# Design review of a nanobody against a Sorangium DUF4258 protein

The target was a DUF4258 domain-containing protein from Sorangium.

Target sequence: MISPAEIEAAINAGEVVEDYPEDMRGHSCLLLGSRDGGRPIHVVCAPKPDYLAFITAYIPHADQWSTDFRKRR

Starting nanobody (VHH), numbered sequentially along the chain: QVQLVESGGGLVQAGGSLRLSCAASGSTFSNRIRGWYRQAPGKQRELVAAIFGNIPANYADSVKGRFTISRDNAKNTVYLQMNSLKPGDTAVYYCNLLRLVDLRSVNYWGQGTQVTVSS

Folding the sequences together gives this model.
């Protein structure tokens, strides 16, 4: 389970690694963040004019992503 | 603590151009500078252009084709290139940073830079 603090840190300081301008929920993006020990988390959010909408967070599978979790295999 | 500084405003004739700059100082949150808003006297503040990462995300209909938002990550600066300016573009222009604090969205605004377009 990914904590609220980990999600907040990823949204505030994480790197945008994918952009989804045409998502069904409107424009959204994928952020790369870290948890304890430097392990990766991915967070999807939709930046709205006045707020950030959290959508989901997950631990990326290493067989679907590059070693640094920035690019899809 | 994040502070946002806008610059590049001024007085310009209709049809002219200006480039606005927005930089974050005091910390390295500049990759979260998200866009430009404007407010004319007696009106509500409105979105002009937004950027997420390095990709322009949204333009107000009234500025499409005339304004371009961009980001220079090396300088921690977001720009608004304004071409073909019209008197209706006269406003104070604000850049915006949006963060989560205690899981709530918090907007940070600069002091603004005045743009005045004469006919």
């Amino acid at each position: 389970m990914i904590s609220p603090a980990e999600i907040e840190a990823a949204i505030n300081a994480g790197e945008v690694v994918e952009d989804y301008p045409e998502d069904m929920r409107g424009h959204s993006c994928l952020l790369l963040g870290s948890r304890d020990g430097g392990r990766p988390i991915h967070v999807v959010c939709a930046p709205k004019p006045d707020y950030l909408a959290f959508i989901t967070a997950y631990i990326p599978h290493a067989d679907q992503w590059s070693t640094d979790f920035r690019k899809r295999r | 603590q994040v502070q946002l500084v806008e610059s590049g405003g001024g007085l310009v004739q209709a049809g002219g151009s200006l480039r606005l700059s927005c930089a974050a100082s005091g910390s390295t949150f500049s990759n979260r500078i998200r866009g430009w808003y404007r407010q004319a006297p007696g009106k509500q503040r409105e979105l002009v252009a937004a950027i997420f990462g390095n990709i322009p995300a949204n333009y107000a209909d009234s500025v499409k084709g005339r304004f371009t938002i961009s980001r220079d990550n090396a300088k921690n600066t977001v720009y608004l290139q304004m071409n073909s300016l019209k008197p209706g573009d006269t406003a104070v222009y604000y850049c915006n940073l949006l963060r989560l604090v205690d899981l709530r969205s918090v907007n940070y605004w600069g002091q603004g830079t005045q743009v005045t377009v004469s006919s």

Every structure and binding outcome described here was computed, not measured.

## CDR1 and CDR3 at the target's Asn12 and Tyr51

The first step changed the binder's Arg32 to Glu and Arg99 to Gly. Arg32, in CDR1, had hydrogen-bonded to the backbone of the target's Ile11, Asn12 and Gly14 and rested against Asn12, which Arg99 in CDR3 only grazed. The predicted complex was far looser than with the starting design, which remained the template. The variant could not be placed reliably. Removing two positive charges and adding a negative one may have suited this acidic target poorly.

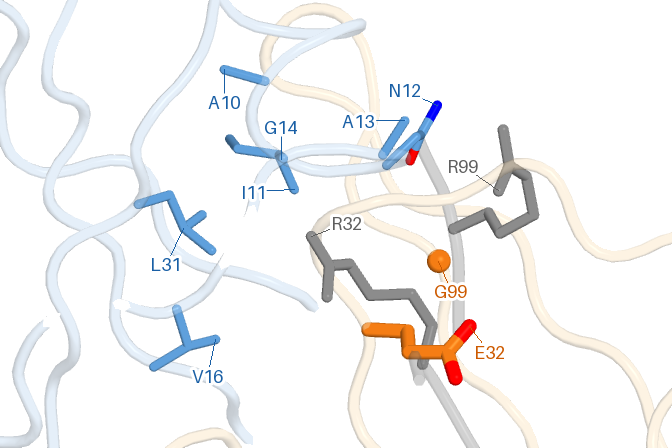
Arg32 to Glu and Arg99 to Gly are overlaid on the earlier pose, with old side chains gray, new ones orange and target residues, including Ile11, Asn12 and Gly14, blue. Throughout, dashed lines are the polar contacts of just the one model drawn; the description keeps to bonds found in a majority of the models.

Next came Arg99 to Met and Ser105 to Asn. Arg99 had skimmed the target's Asn12, while Ser105 lay against the target's Tyr51 and hydrogen-bonded to its Leu52 backbone. This form was predicted to perform better and became the template. Met99 settled against Asn12, and Asn105 kept serine's contacts while also pressing on Leu52. Closer packing probably outweighed the hydrogen bonds lost by the binder's Arg34 and Asn107, though neither substitution could be credited alone.

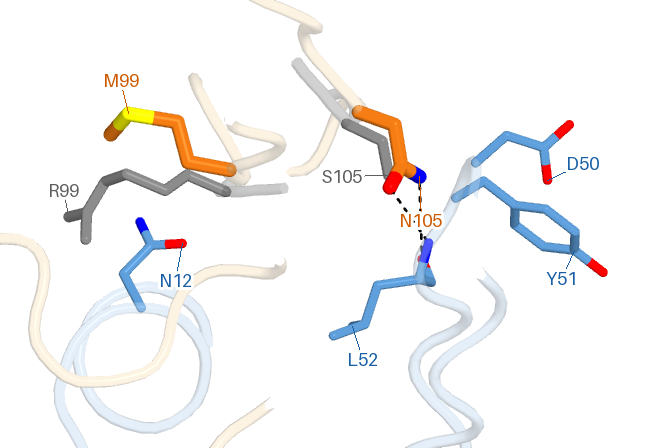
Ser105 to Asn and Arg99 to Met are shown with the target's Asn12, Tyr51 and Leu52.

Asn31 to Gln was paired with Asn105 to Asp. Asn31 had touched the target's Ala13 and bonded to its Gly14 backbone, and Asn105 had held its Tyr51 and Leu52. Predicted binding dropped, so the template was kept. No dependable pose emerged, but a carboxylate near the target's Asp50 may have been repelled.

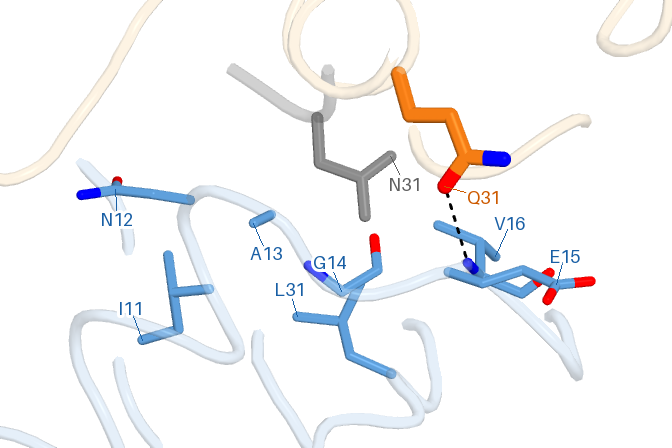
Asn31 to Gln is shown with the target's Ile11 through Val16 and Leu31.

The following step made Leu100 to Ile and Asn105 to His. Leu100 had lain against the target's Glu8 and Ile11, and Asn105 against its Tyr51 and Leu52. The modelled complex was looser than with the template. Both positions kept their hydrogen bonds, but Ile100 lost its packing with Ile11 and His105 with Leu52, suggesting a poorer fit to these nonpolar side chains.

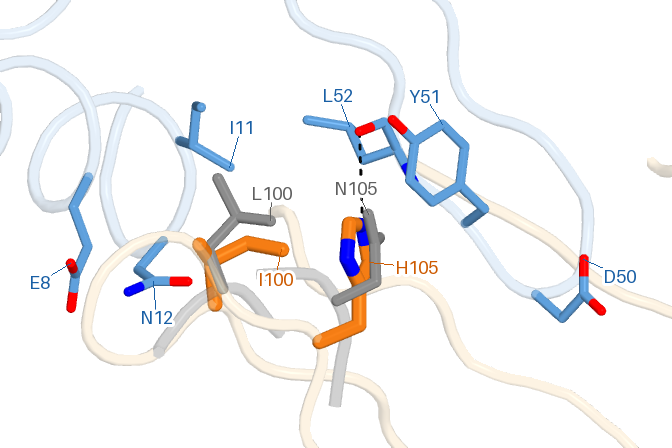
Leu100 to Ile and Asn105 to His appear with the target's Glu8, Ile11, Tyr51 and Leu52.

Thr28 to Ile and Asn107 to Asp altered the binder's periphery, where Thr28 had no consistent contact and Asn107 just reached the target's Asp50. This form was predicted to perform far worse than the template. Its placement was uncertain, although another acid near Asp50 was a plausible cause.

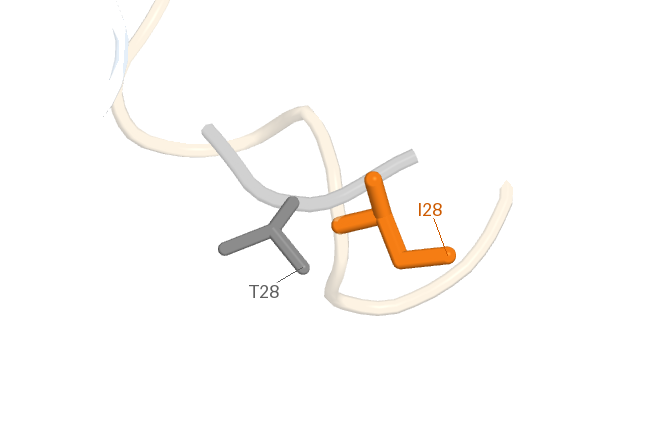
Thr28 to Ile is overlaid on the earlier pose, with no target residue near enough to draw.

Val101 to Tyr came with Asn107 to Lys. The old residues had brushed the target's Glu8 and Asp50, respectively. Computed binding dropped steeply relative to the template, with no trustworthy pose to explain why. Both charges at position 107 had now accompanied losses, so repulsion alone could not account for the two results.

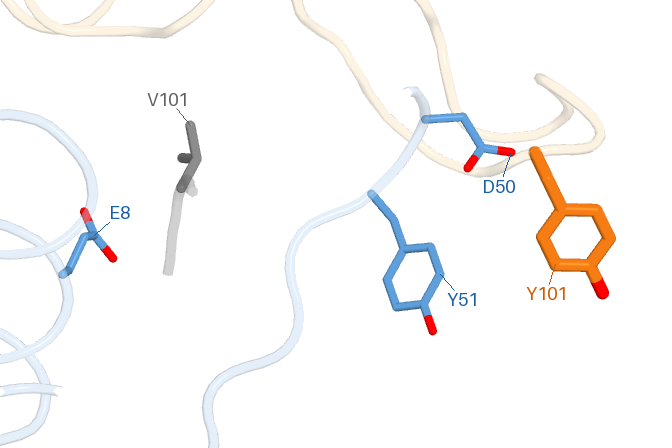
Val101 to Tyr is overlaid on the earlier pose with the target's Glu8, Asp50 and Tyr51.

## The target's nonpolar face and the loop at Gly14

Phe52 to Gly and Leu100 to Gln replaced two hydrophobic binder residues. Phe52, in CDR2, had nestled among the target's Val16, Cys29, Leu31, Cys45, Pro47 and Leu52, while Leu100 met its Glu8 and Ile11. The complex was predicted to be far looser than with the template and had no reliable geometry. Glycine presumably left the nonpolar patch uncovered, and polar glutamine may have added to the cost.

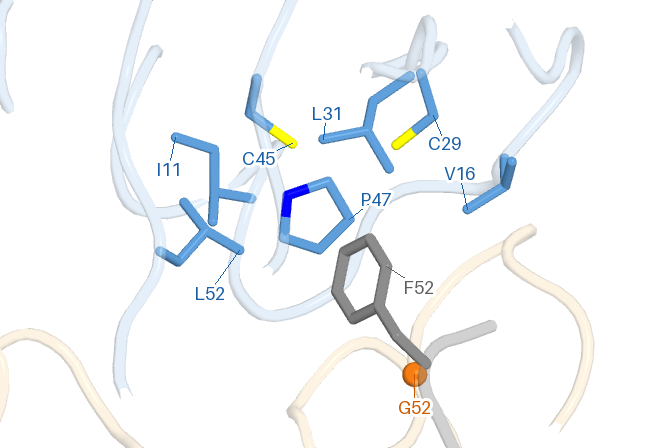
Phe52 to Gly is overlaid on the earlier pose among the target's Val16, Cys29, Leu31, Cys45, Pro47 and Leu52.

Another step combined Asn31 to Thr with Asn54 to Tyr. Asn31 had engaged the target's Ala13 and Gly14, whereas Asn54 hardly met its Val16. In the prediction, this form performed worse than the template. Thr31 bonded to the target's Ile11 and Gly14 backbone and touched Gly14 through Val16 and Leu31, while Tyr54 stayed marginal. The binder's Phe52 lost the target's Cys45, but the contacts gave no clear explanation.

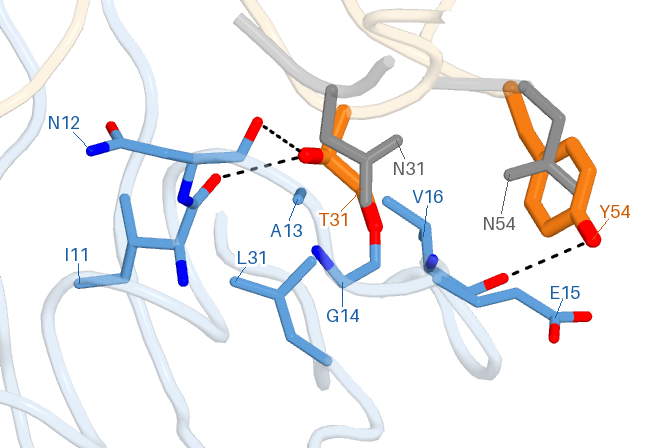
Asn31 to Thr and Asn54 to Tyr are shown with the target's Ile11 through Val16 and Leu31.

Asn31 to Gly was then tried with Leu98 to Tyr. Asn31 had bonded to the target's Gly14, and Leu98 had leaned on its Asp50 and Tyr51. Expected binding fell below the template's. Tyr98 kept leucine's partners, but Gly31 only grazed the target's Asn12, and the binder's Asn105 lost its packing against Leu52. The missing hydrogen bond or the bulkier ring could have been responsible.

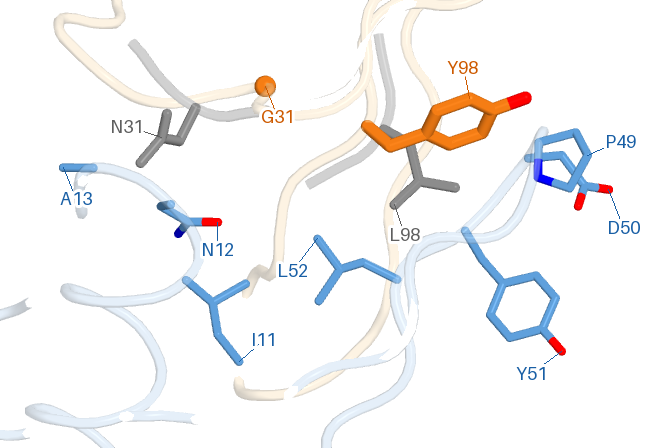
Leu98 to Tyr and Asn31 to Gly appear with the target's Asn12, Ala13, Asp50 and Tyr51.

## The target's Pro49 loop and helix end

Arg32 to Asn was combined with Asn58 to Tyr. In this template, Arg32 rested on the target's Asn12 and Asn58 scarcely reached its Pro49. The predicted complex was tighter, and both substitutions were carried forward. Tyr58 lay against Pro49, Asn32 touched Asn12 only lightly, and the binder's Asn31 gained a hydrogen bond to the target's Ile11 backbone. Aromatic rings pair well with proline, which may have helped, as may the adjustment in CDR1.

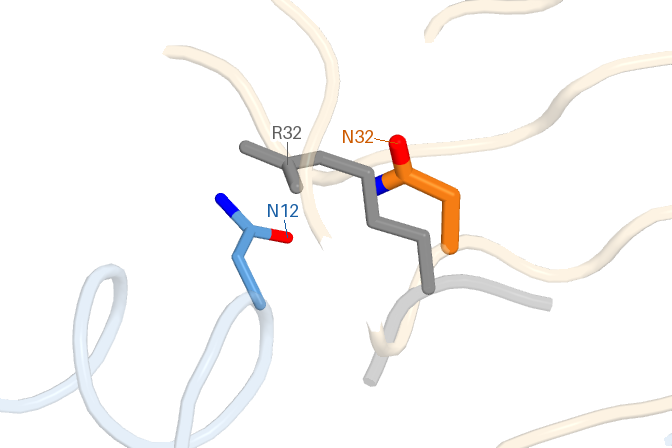
Arg32 to Asn is shown beside the target's Asn12.

The next step made Thr28 to Ile, Ile33 to His and Asp102 to Gly. Thr28 had no lasting contact, Ile33 touched the target's Leu52, and Asp102 bonded through its backbone to the target's Glu8, bringing two negative charges together. This form was predicted to perform far better and became the template.

Gly102 kept the backbone bond without the repulsion, His33 bonded to the target's Pro49 backbone, and Ile28 stayed out of steady contact. The binder's Asn32 also took over from Asn31 in bonding to the backbone of the target's Ile11 and Asn12. Charge relief and the new hydrogen bonds were plausible contributors, but their shares could not be separated.

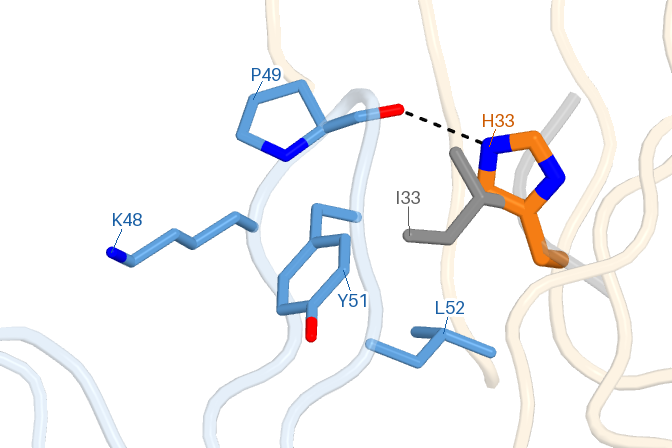
Ile33 to His is shown with the target's Lys48, Pro49, Tyr51 and Leu52.

Asn32 to Leu and Ile55 to Tyr followed. Asn32 had bonded to the backbone of the target's Ile11, Asn12 and Gly14, and Ile55 had touched its Asp19 and Pro47. Predicted binding dropped far below the template's. Leu32 retained only the bond between backbones, to Asn12. Tyr55 bonded to Asp19 and spread over the target's Val16, His27 and Cys29. That wider contact apparently could not offset losing an amide able to satisfy exposed backbone at the helix end, though tyrosine may have carried its own cost.

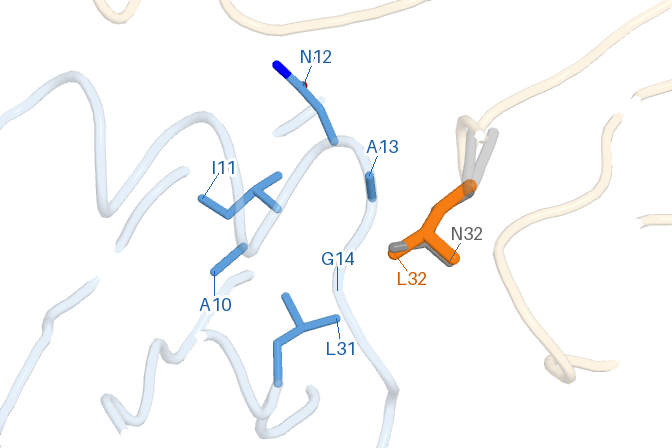
Asn32 to Leu appears with the target's Ala10 through Gly14 and Leu31.

Asn32 to Tyr was paired with Asn105 to Ser, a return to the starting residue. Asn32 had held the target's helix end, and Asn105 its Tyr51 and Leu52. The computed complex was far looser than with the template, and its arrangement was unresolved. Since serine had supported a defined interface earlier, suspicion fell mainly on a tyrosine too large to reproduce asparagine's bonds.

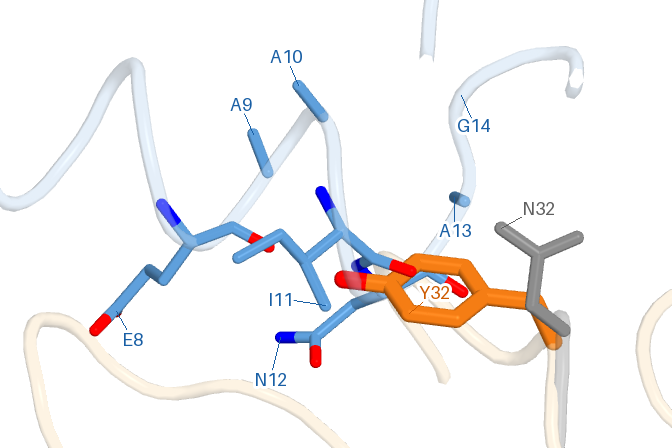
Asn32 to Tyr is overlaid on the earlier pose beside the target's Glu8 through Gly14.

## The CDR2 rim and CDR3 along the target's helix

Asn54 to Tyr and Leu100 to Ile were next tried together. Asn54 had skimmed the target's Val16, while Leu100 sat against its Ile11 and Leu52. This form was expected to perform far worse than the template. Tyr54 found no steady partner and Ile100 kept leucine's contacts, but the binder's Ala50 and Ile55 lost the target's Pro49 and Pro47, respectively. CDR2 may have shifted, although these modest changes hardly explained so large a loss.

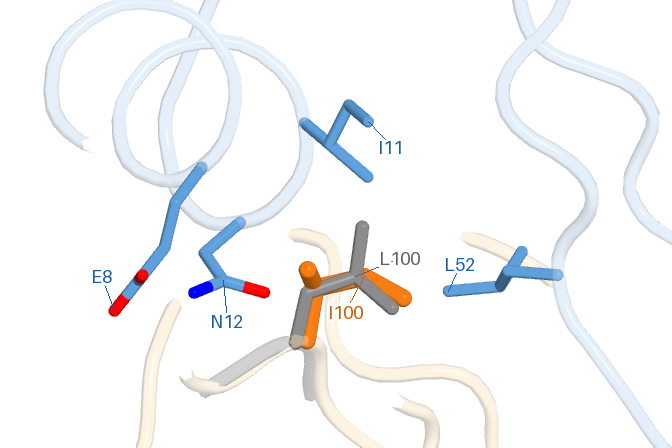
Leu100 to Ile is shown with the target's Glu8, Ile11, Asn12 and Leu52.

Ser30 to Thr came with Tyr58 to Trp. Ser30 had lightly touched the target's Asn12 and Ala13, and Tyr58 had covered its Pro49. Predicted binding stayed about level, and the template was retained. Both new residues reproduced the old contacts, suggesting that either aromatic ring could serve against the proline.

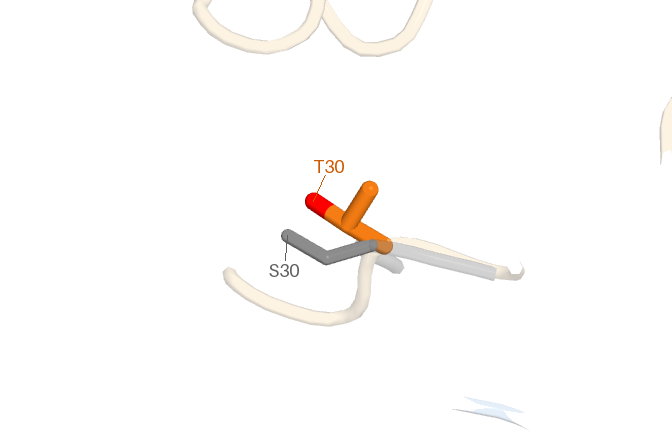
Ser30 to Thr is shown with no target residue close enough to draw.

One step joined Ser30 to Asn, Ala50 to Met and Pro56 to Trp. Ala50 had sat against the target's Pro49, while Ser30 grazed its Asn12 and Ala13, and Pro56 its Asp19. The modelled complex was far looser than with the template. Trp56 reached the target's His27 and Pro47 through Pro49, but Met50 scarcely met Pro49, and the bonds to the target's Ile11 and Asn12 passed from the binder's Asn32 back to Asn31. The added bulk may have changed how the binder was seated.

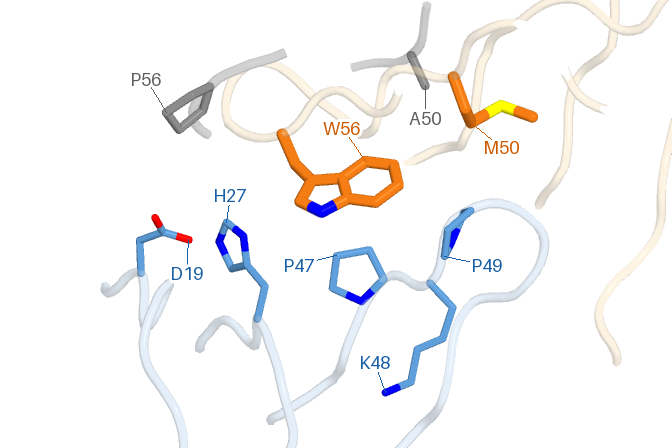
Pro56 to Trp and Ala50 to Met appear with the target's Asp19, His27 and Pro47 through Pro49.

Within CDR3, Leu98 to Gln, Met99 to Glu and Val101 to Ile were made together. Leu98 had lain along the target's Asp50 through Leu52, Met99 had met its Asn12, and Val101 had brushed its Glu8. Computed binding fell sharply from the template's level. Gln98 traded packing for a bond to the Asp50 backbone, Glu99 lost steady contact, and Ile101 remained peripheral. Lost nonpolar contact and added negative charge were the likely costs.

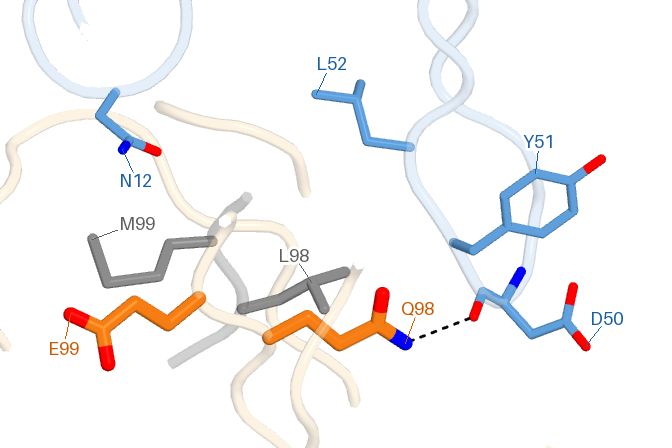
Leu98 to Gln and Met99 to Glu are shown with the target's Asn12 and Asp50 through Leu52.

Asn32 to Phe, Ala50 to Lys and Leu103 to Ile spanned all three binding loops. Asn32 had bonded to the target's helix end, Ala50 had touched its Pro49, and Leu103 had covered its Pro4, Ile7 and Glu8. The form was predicted to perform far worse than the template. Lys50 gained a bond to the Pro49 backbone as the binder's His33 lost its own. Phe32 touched the target's Asn12 without hydrogen bonds and Ile103 disengaged, which probably weakened the hold on both ends of the helix.

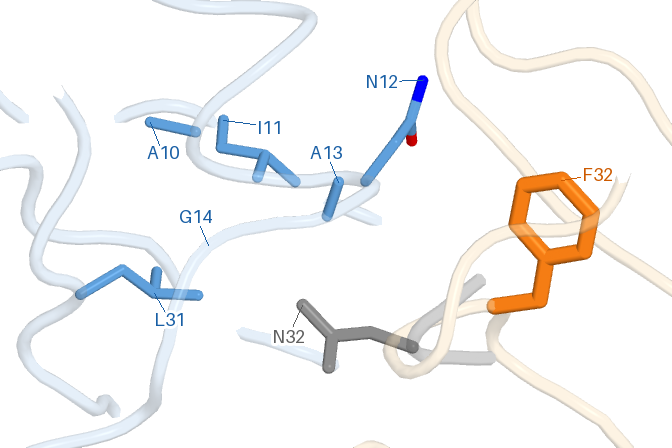
Asn32 to Phe appears with the target's Ala10 through Gly14 and Leu31.

Asn54 to Gly was combined with Gly102 to Arg. Asn54 had just reached the target's Val16, and Gly102 had bonded through its backbone to the target's Glu8. The predicted complex was far looser than with the template. Gly54 made no steady contact, and Arg102 kept the backbone bond without gaining a salt bridge. The binder's Asn32 again ceded bonds to Asn31. Position 102 may have needed glycine's small size or flexibility, though a more mobile CDR2 could also have hurt.

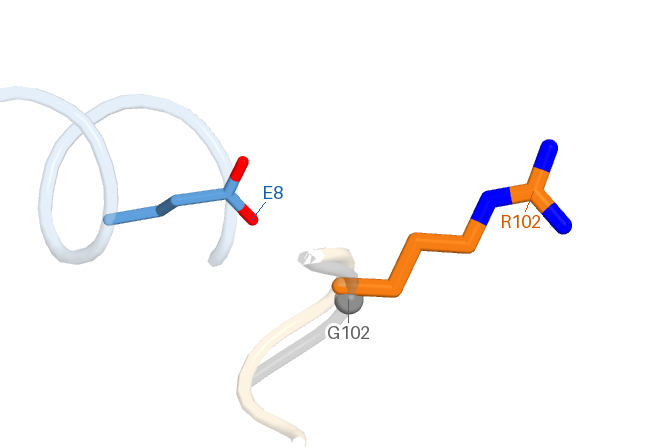
Gly102 to Arg is shown beside the target's Glu8.

## The whole interface

The best design overall carried Thr28 to Ile, Arg32 to Asn, Ile33 to His, Asn58 to Tyr, Arg99 to Met, Asp102 to Gly and Ser105 to Asn. It was predicted to bind far better than the starting nanobody, with a confidently modelled interface.

Its sequence was: QVQLVESGGGLVQAGGSLRLSCAASGSIFSNNHRGWYRQAPGKQRELVAAIFGNIPAYYADSVKGRFTISRDNAKNTVYLQMNSLKPGDTAVYYCNLLMLVGLRNVNYWGQGTQVTVSS

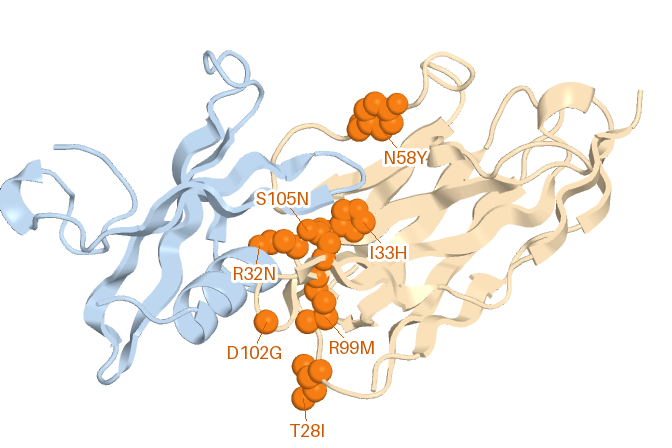
The final complex is shown with the target pale blue, the binder pale orange and the side chains that differ from the start as orange spheres.

The predictions favored a nonpolar center surrounded by hydrogen bonds to the target's backbone, although substitutions always came in groups and each preference was therefore an inference. At the center, the binder's aromatic Phe52 covered the patch around the target's Val16, Leu31 and Pro47. Leucines at binder positions 98, 100 and 103 extended that cover from the target's Tyr51 and Leu52 to its helix.

Around them, the favored binder had a small amide, Asn32, bonding to the helix end, with Met99 against the target's Asn12 and Gly102 beside its Glu8. The binder's Asn105 held the target's Leu52 backbone. The target's Pro49 was best met by a hydrogen-bonding His33, a small Ala50 and an aromatic residue at 58, either Tyr or Trp.

The predictions disfavored acidic binder residues near the target's Glu8, Asn12 and Asp50, bulky hydrophobic residues at binder position 32, and replacement of Phe52 or those three leucines. Larger side chains at binder positions 55 and 56 added contacts, but in variants that also disturbed the hydrogen bonds of Asn32, and the predictions favored keeping those bonds.